A methionine, with its long, flexible, sulfur-bearing side chain, stood at the heart of a mostly helical site on the target, an IS110 family transposase from Bacillales. The binder was a nanobody, numbered here sequentially along its chain. All structures were computed, and every verdict on binding came from a prediction about the interface rather than a measurement.

Target sequence, possibly a single domain: LDDNSPSKNDIKDAKVIAQLVKDGRYSVPNLLESVYAELRQGMTIHGWLTERLNRTKAKVHNWLDRYFPEFTDVFKSWEGQAALQVLSWKPLPYQLAGMNDDTILHEIKQGASRGVGPARVRDLKEAARTSMGIGTGARMAERELYLLLQEYHQLVQDIQRLEEELTELIQPIPG

Starting nanobody: DVQLVESGGGLVQPGGSLRLSCAASESLENYFIMAWYRQGPGEQRELVAVILLNGTAYYADSVKGRFTISRDNAKNMVYLLMSNLRPEDTAVYYCNRLDREPWGQGTQVTVSS

Predicted complex (target, then binder):
């Protein structure tokens, strides 16, 4: 009747060894060194990604200075959900200035939490209507910002995943 | 290269307390993990505590419950509050980016009656 039963002794032995390592009574130098190696390299990657993110943010700021400098008068931070929704949808003044208010409000609310209402949309449209941003080169301006925001979101996601991974690795550090 | 300057060590009796400080030359917001290490005479450097950017901390079993690591990212400082010190805590203490060059000079802690 036990023709296909796995050995329970193998399972128990693996659990006992893992518990001894976790408790620090069975110190394995290779195990400690492999965790340190992962953490050292992970911290190096984290630093590299953070520097890239900071450079990407600077490029988005420079883009706004050239093409839509008034944008930050409407949204205190371009990294907020509502601001990012606008920038990923219609980032250039001429695209917004003549657009229906309800269309803009509807689009922003698709991706943003509360805190955006008709007054903000009116402010955005007035900023767009009176913008001193560069009015030429619109197609490549849109392309540039699209690529910058894609990189921004990728870096934010990659940093978050790496931080989760480093957090998992560090918890069983023997003392 | 970030420079890390440890301070706050000294001579203390068993059961006493000390607070170590680590000043970083650049923003700690870029360093997800910061750590304290110690090295006793003739011993290898060992990890004592780590702290994540969000303030979550982990400790070696030998110091758990007695030591507290913290960070002040606005001041670019990392701290180690050591309580109920024992002679075996005698060591040079270093802060670091998790076993990465460069190391600072460290700060000597001596627990002696």
């Amino acid at each position: 009747l036990d023709d296909n039963s796995p050995s329970k002794n193998d399972i128990k032995d693996a659990k006992v060894i893992a518990q001894l390592v976790k408790d620090g009574r069975y110190s394995v130098p290779n195990l400690l060194e492999s965790v340190y190696a992962e953490l050292r390299q992970g911290m190096t990657i984290h630093g590299w990604l953070t520097e890239r993110l900071n450079r990407t943010k600077a490029k988005v700021h420079n883009w706004l200075d050239r093409y839509f400098p008034e944008f930050t008068d409407v949204f205190k931070s371009w990294e907020g959900q509502a601001a990012l929704q606008v920038l990923s949808w219609k980032p250039l003044p001429y695209q917004l200035a003549g657009m229906n208010d309800d269309t803009i409000l509807h689009e922003i609310k698709q991706g943003a939490s509360r805190g955006v209402g008709p007054a903000r949309v009116r402010d955005l449209k007035e900023a767009a209507r009176t913008s001193m941003g560069i009015g030429t080169g619109a197609r490549m301006a849109e392309r540039e910002l699209y690529l910058l925001l894609q990189e921004y979101h990728q870096l934010v996601q990659d940093i978050q995943r790496l931080e989760e991974e480093l957090t998992e690795l560090i918890q069983p550090i023997p003392g | 290269d970030v420079q890390l300057v440890e301070s706050g060590g000294g001579l203390v009796q068993p059961g006493g307390s000390l607070r170590l400080s680590c000043a970083a030359s650049e923003s700690l917001e870029n360093y997800f993990i910061m750590a304290w290490y110690r090295q006793g005479p003739g011993e290898q450097r060992e990890l004592v505590a780590v702290i994540l950017l969000n303030g979550t901390a982990y400790y070696a079993d030998s110091v758990k419950g007695r030591f507290t690591i913290s960070r002040d990212n606005a001041k670019n400082m990392v701290y180690l509050l050591m309580s109920n010190l024992r002679p075996e805590d005698t060591a040079v203490y270093y802060c670091n980016r998790l076993d990465r060059e460069p190391w600072g000079q460290g700060t000597q802690v001596t627990v002696s009656s």

In the starting model, the binder's CDR1 set Phe32 against that methionine, Met43, and against the target's His46, Glu163 and Leu166. CDR2 covered the target's Thr167 and Ile170, CDR3 met Leu39 and Arg40, and the framework rested on Tyr36.

## Mutant 1: position 98

Valine in place of Leu98, in CDR3, was predicted to be harmless but no help. Leucine had rested on the target's Leu39, whereas the shorter valine only grazed Met43. The binder shifted, and its Val50 left the target's Ile170. The starting design was kept.

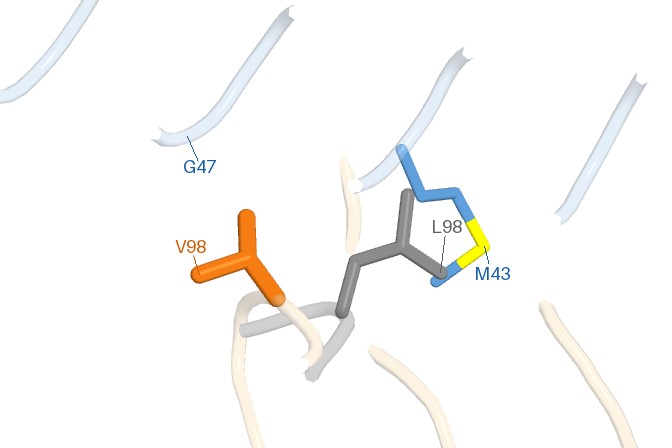
Valine (orange) in place of Leu98 (gray), with the target's Met43 and Gly47 (blue) and the old binder laid onto the new pose. Only one of the repeated predictions is pictured each time, with dashes for its possible hydrogen bonds; the text counts only contacts that most of the models share.

## Mutant 2: positions 58 and 98

Histidine in place of Tyr58, in CDR2, together with isoleucine in place of Leu98 scored level with the starting design. Histidine kept a ring against the target's Ile170, and isoleucine reached Arg40 and Met43 as well as Leu39. The binder's Val50 lost Ile170, perhaps offsetting that wider contact. Neither replacement was retained.

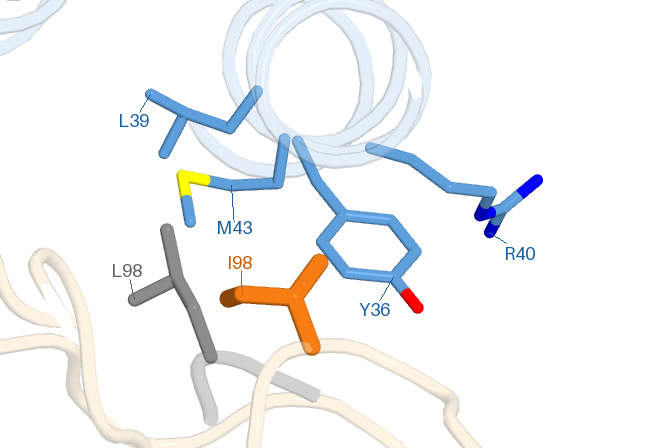
Isoleucine in place of Leu98, with the target's Tyr36, Leu39, Arg40 and Met43.

## Mutant 3: positions 30 and 31

In CDR1, glutamine in place of Asn30 and histidine in place of Tyr31 left predicted binding about the same. Glutamine lay against the target's Thr50 as asparagine had, and histidine brushed Met43 where tyrosine had lacked a steady partner. The pose shifted, moving the binder's Leu47 from the target's Tyr36 to Val28. The pair was set aside.

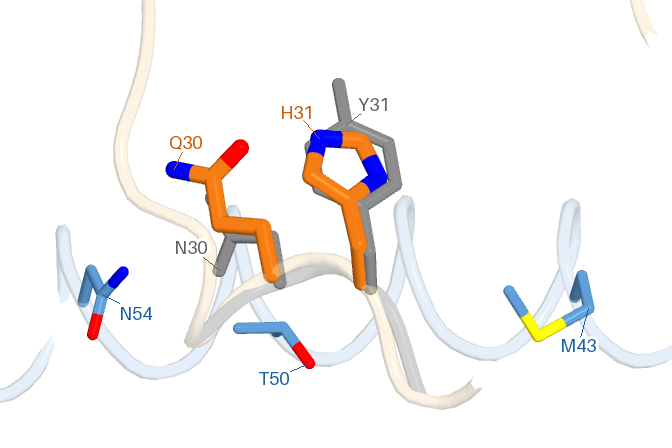
Glutamine in place of Asn30 and histidine in place of Tyr31, with the target's Met43, Thr50 and Asn54.

## Mutant 4: position 30

Serine in place of Asn30 was predicted to be neutral and was not kept. In a shifted pose, the smaller side chain traded packing against the target's Thr50 for glancing contact with His46, Thr50 and Asn54. That packing probably contributed little.

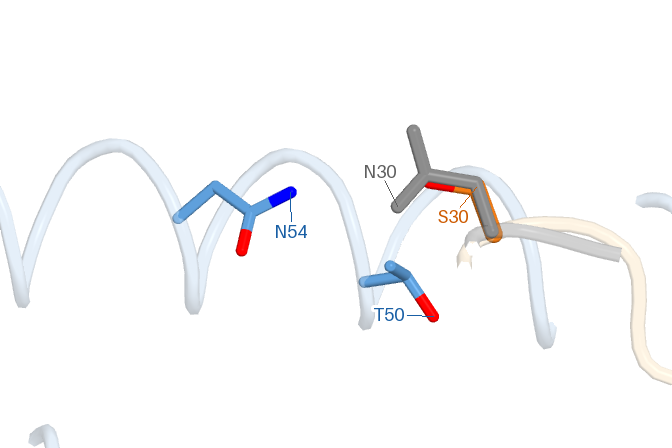
Serine in place of Asn30, with the target's Thr50 and Asn54.

## Mutant 5: position 32

Aspartate in place of Phe32, in CDR1, was predicted to impair binding severely. The ring had nestled among the target's Met43, His46, Glu163 and Leu166, and without it the binder could not be placed reliably. A short, negatively charged side chain would probably leave the nonpolar surface uncovered and repel Glu163. Phenylalanine stayed.

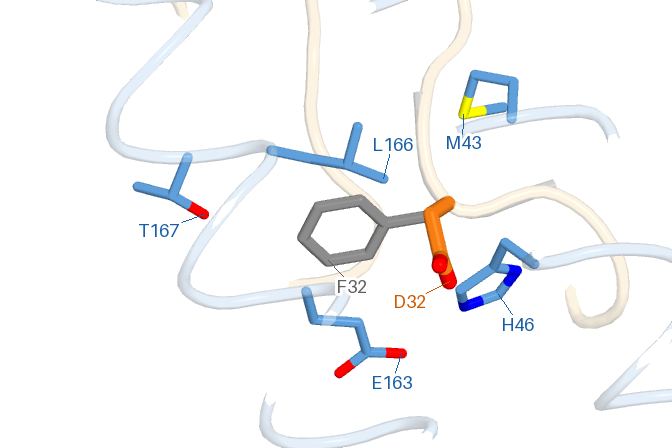
Aspartate in place of Phe32, with the target's Met43, His46, Glu163 and Leu166.

## Mutant 6: position 32

With serine in place of Phe32, the mutant scored far below the starting design and was dropped. Again, no dependable pose emerged. Because serine is uncharged, repulsion could not explain both results. The likelier common cause was loss of the large nonpolar ring against the target's Met43 and Leu166.

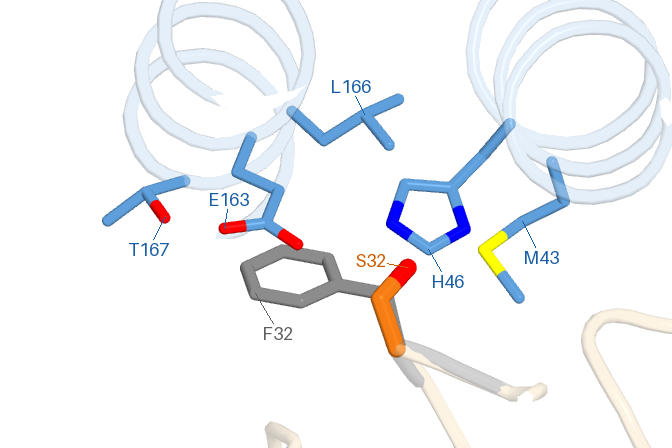
Serine in place of Phe32, with the target's Met43, His46, Glu163 and Leu166.

## Mutant 7: position 100

Lysine in place of Arg100, in CDR3, was predicted to improve binding, and this became the best design so far. Arginine had skimmed the target's Arg40, Met43 and Thr44, while lysine, slimmer but still positive, skimmed only Thr44. The binder shifted and its Val50 lost the target's Ile170. These contacts did not explain the gain.

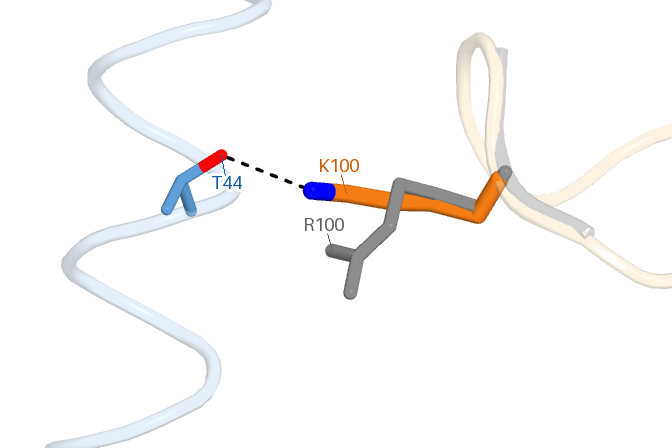
Lysine in place of Arg100, with the target's Thr44.

## Mutant 8: position 58

Serine in place of Tyr58 scored above the best design so far and was carried forward with Lys100. Tyrosine had by then lain across the target's Leu32 and Ile170, and serine kept only Ile170. However, the binder's Leu47 and Val50 now reached Leu32, and its framework Asp61 gained a backbone hydrogen bond with the target's Asn30. Removing the bulky ring may have let its neighbors settle closer.

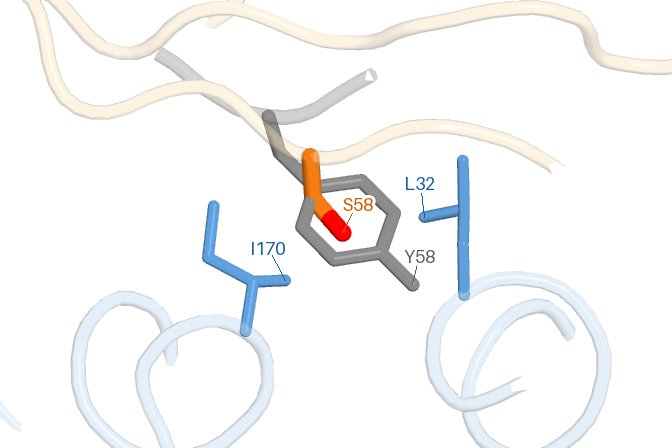
Serine in place of Tyr58, with the target's Leu32 and Ile170.

## Mutant 9: positions 53 and 98

Arginine in place of Leu53, in CDR2, combined with valine in place of Leu98 was predicted to be merely harmless. Leu53 had made no lasting contact, whereas arginine formed a salt bridge with the target's Glu163. Valine kept the target's Leu39 and Met43 and exchanged Tyr36 for Arg40. Elsewhere, the binder's Ser58 gained a hydrogen bond to the backbone of the target's Ile170, which the binder's Thr56 no longer touched. An exposed salt bridge often barely repays the cost of displacing water, which may have applied here. Neither replacement was adopted.

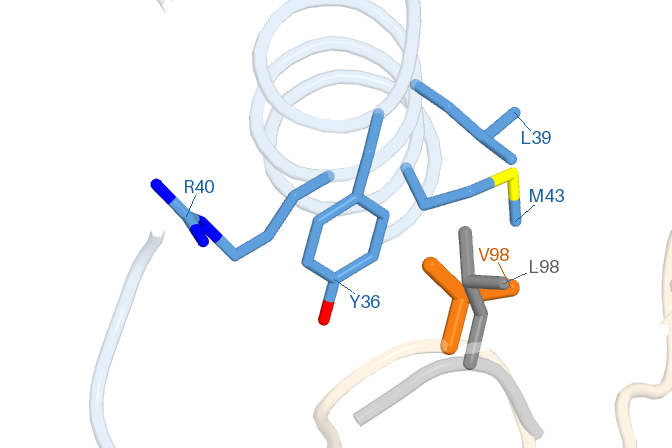
Valine in place of Leu98, with the target's Tyr36, Leu39, Arg40 and Met43.

## Mutant 10: position 98

On its own, valine in place of Leu98 scored on a par with the best design so far, which stood. Its packing again moved from the target's Tyr36 to Arg40. The binder's Asp61 left the target's Asn30 for a backbone hydrogen bond with Glu33, bringing like charges close. The gains and losses apparently balanced.

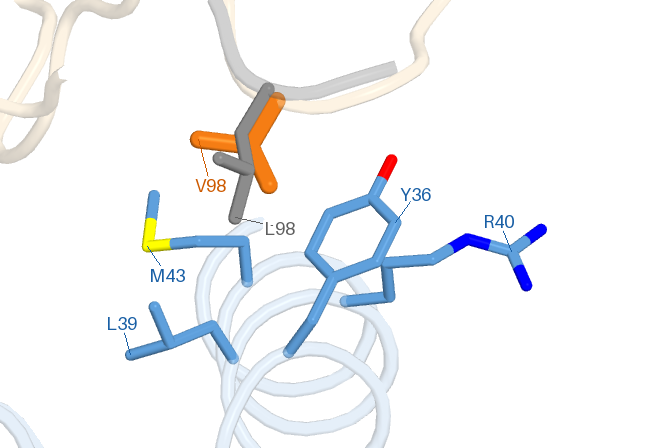
Valine in place of Leu98, shown with the target's Tyr36, Leu39, Arg40 and Met43.

## Mutant 11: positions 50 and 99

Phenylalanine in place of Val50, in CDR2, and glutamine in place of Asp99, in CDR3, were together predicted to be very harmful. Valine had fitted against the target's Leu32 and Ile170, and aspartate had formed a salt bridge with Arg40. The mutant gave no trustworthy pose and was discarded. Crowding by the ring, loss of the charge pair, or both could have been responsible.

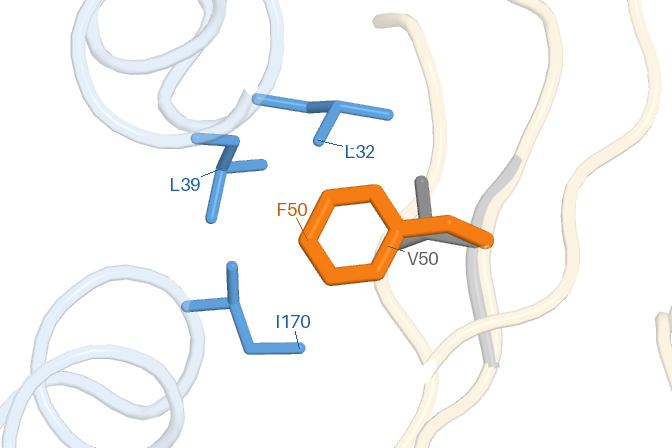
Phenylalanine in place of Val50, with the target's Leu32, Leu39 and Ile170.

## Mutant 12: positions 52 and 98

Threonine in place of Leu52, in CDR2, along with valine in place of Leu98 was predicted to be helpful, and both were carried forward. Leu52 had pressed on the target's Thr167 and Ile170, which threonine touched only lightly, while valine met Leu39, Arg40 and Met43. The binder's Phe32 gained contact with the target's His46, as did its Thr56 with Thr167. Its Ser58 formed a hydrogen bond to the Ile170 backbone, although its Asp61 lost a backbone hydrogen bond with the target's Asn30.

Valine alone had been neutral in the same background, so the gain probably needed threonine, by itself or in combination. A smaller side chain may again have let neighboring residues approach.

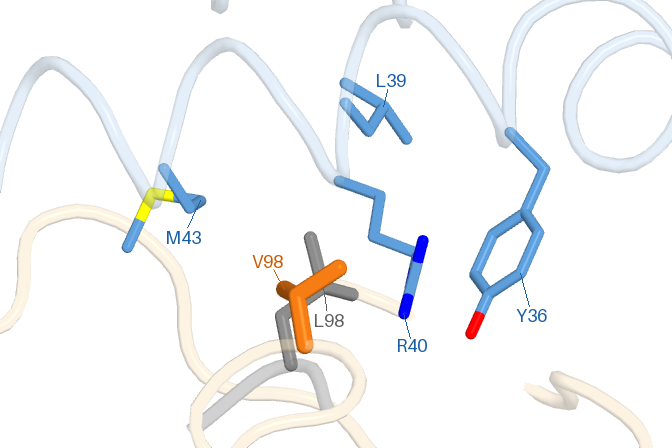
Valine in place of Leu98, alongside the target's Tyr36, Leu39, Arg40 and Met43.

## Mutant 13: position 56

Isoleucine in place of Thr56, in CDR2, made no clear difference to predicted binding. Threonine had touched the target's Thr167, Ile170 and Gln171, and isoleucine kept all but Ile170. Extra nonpolar bulk seemed to offer nothing beside these mostly polar partners, and threonine stayed.

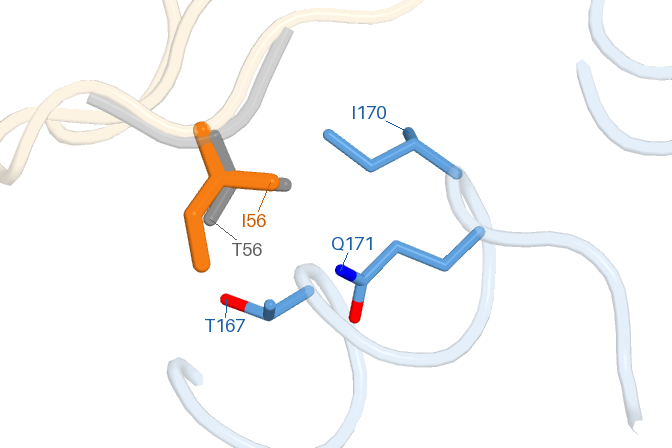
Isoleucine in place of Thr56, with the target's Thr167, Ile170 and Gln171.

## Mutant 14: position 50

The mutant with isoleucine in place of Val50 scored below the best design so far and was dropped. Both side chains lay against the target's Leu32 and Ile170, so the contacts alone gave no explanation. The space may have been too snug for an extra carbon.

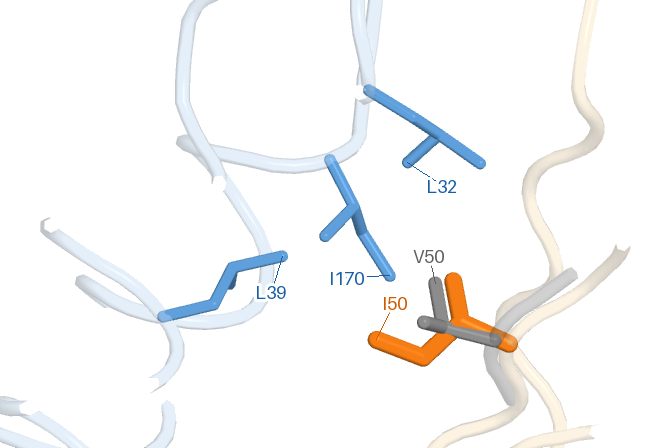
Isoleucine in place of Val50, with the target's Leu32, Leu39 and Ile170.

## Mutant 15: position 32

Proline in place of Phe32 was predicted to impair binding and was not kept. It still met the target's Met43, His46, Glu163 and Leu166. The binder's Ile33 and Thr52 gained packing, while its Asp61 lost a hydrogen bond to the backbone of the target's Asn30. Proline's small nonpolar ring plausibly did part of phenylalanine's job, which would fit a milder loss than with aspartate or serine.

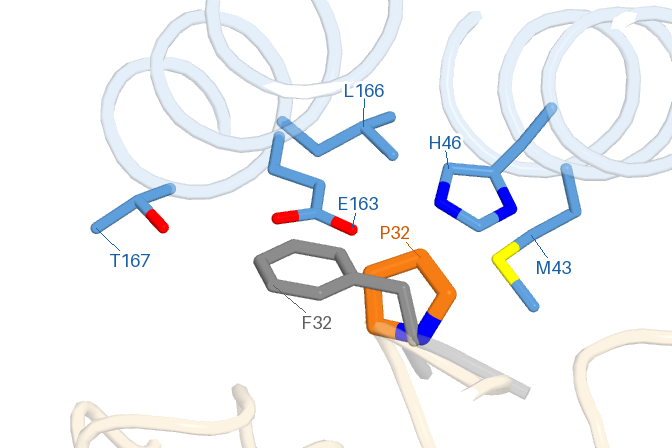
Proline in place of Phe32, with the target's Met43, His46, Glu163 and Leu166.

## The resulting design

Mutant 12 was the best overall, scoring far above the start with a confidently predicted interface. It carried threonine in place of Leu52, serine in place of Tyr58, valine in place of Leu98 and lysine in place of Arg100.

Final nanobody: DVQLVESGGGLVQPGGSLRLSCAASESLENYFIMAWYRQGPGEQRELVAVITLNGTASYADSVKGRFTISRDNAKNMVYLLMSNLRPEDTAVYYCNRVDKEPWGQGTQVTVSS

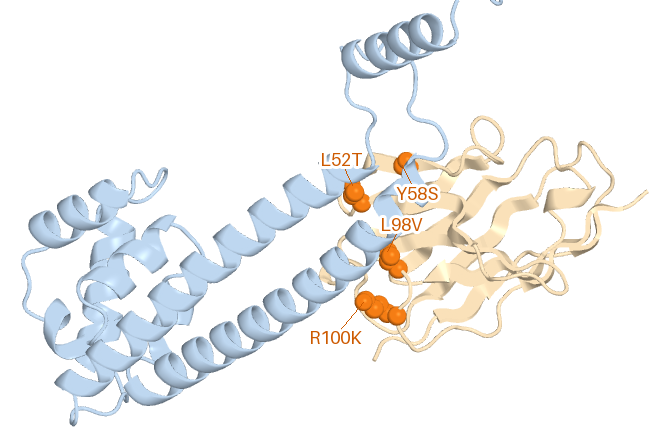
The whole final complex, with the target pale blue, the binder pale orange and the replaced side chains as orange spheres.

The predictions favored a large aromatic side chain at binder position 32, against the target's Met43, His46, Glu163 and Leu166. Around the target's Leu32, Thr167 and Ile170, they favored a compact CDR2, with valine at 50, serine at 58 and threonine at 52, the last tested only alongside Val98. In CDR3, position 98 accepted branched nonpolar residues, Asp99 paired with the target's Arg40, and Lys100 ended up hydrogen bonded to Thr44 and the Arg40 backbone. The framework contributed too, with Tyr37 and Leu47 on the target's Tyr36, and Asp61 on the target's Pro29 and Asn30.

The replacements tried at binder positions 30, 31, 53 and 56 brought no predicted gain. The predictions argued against small or polar residues at 32, extra bulk at 50, and combining that bulk with loss of the negative charge at 99.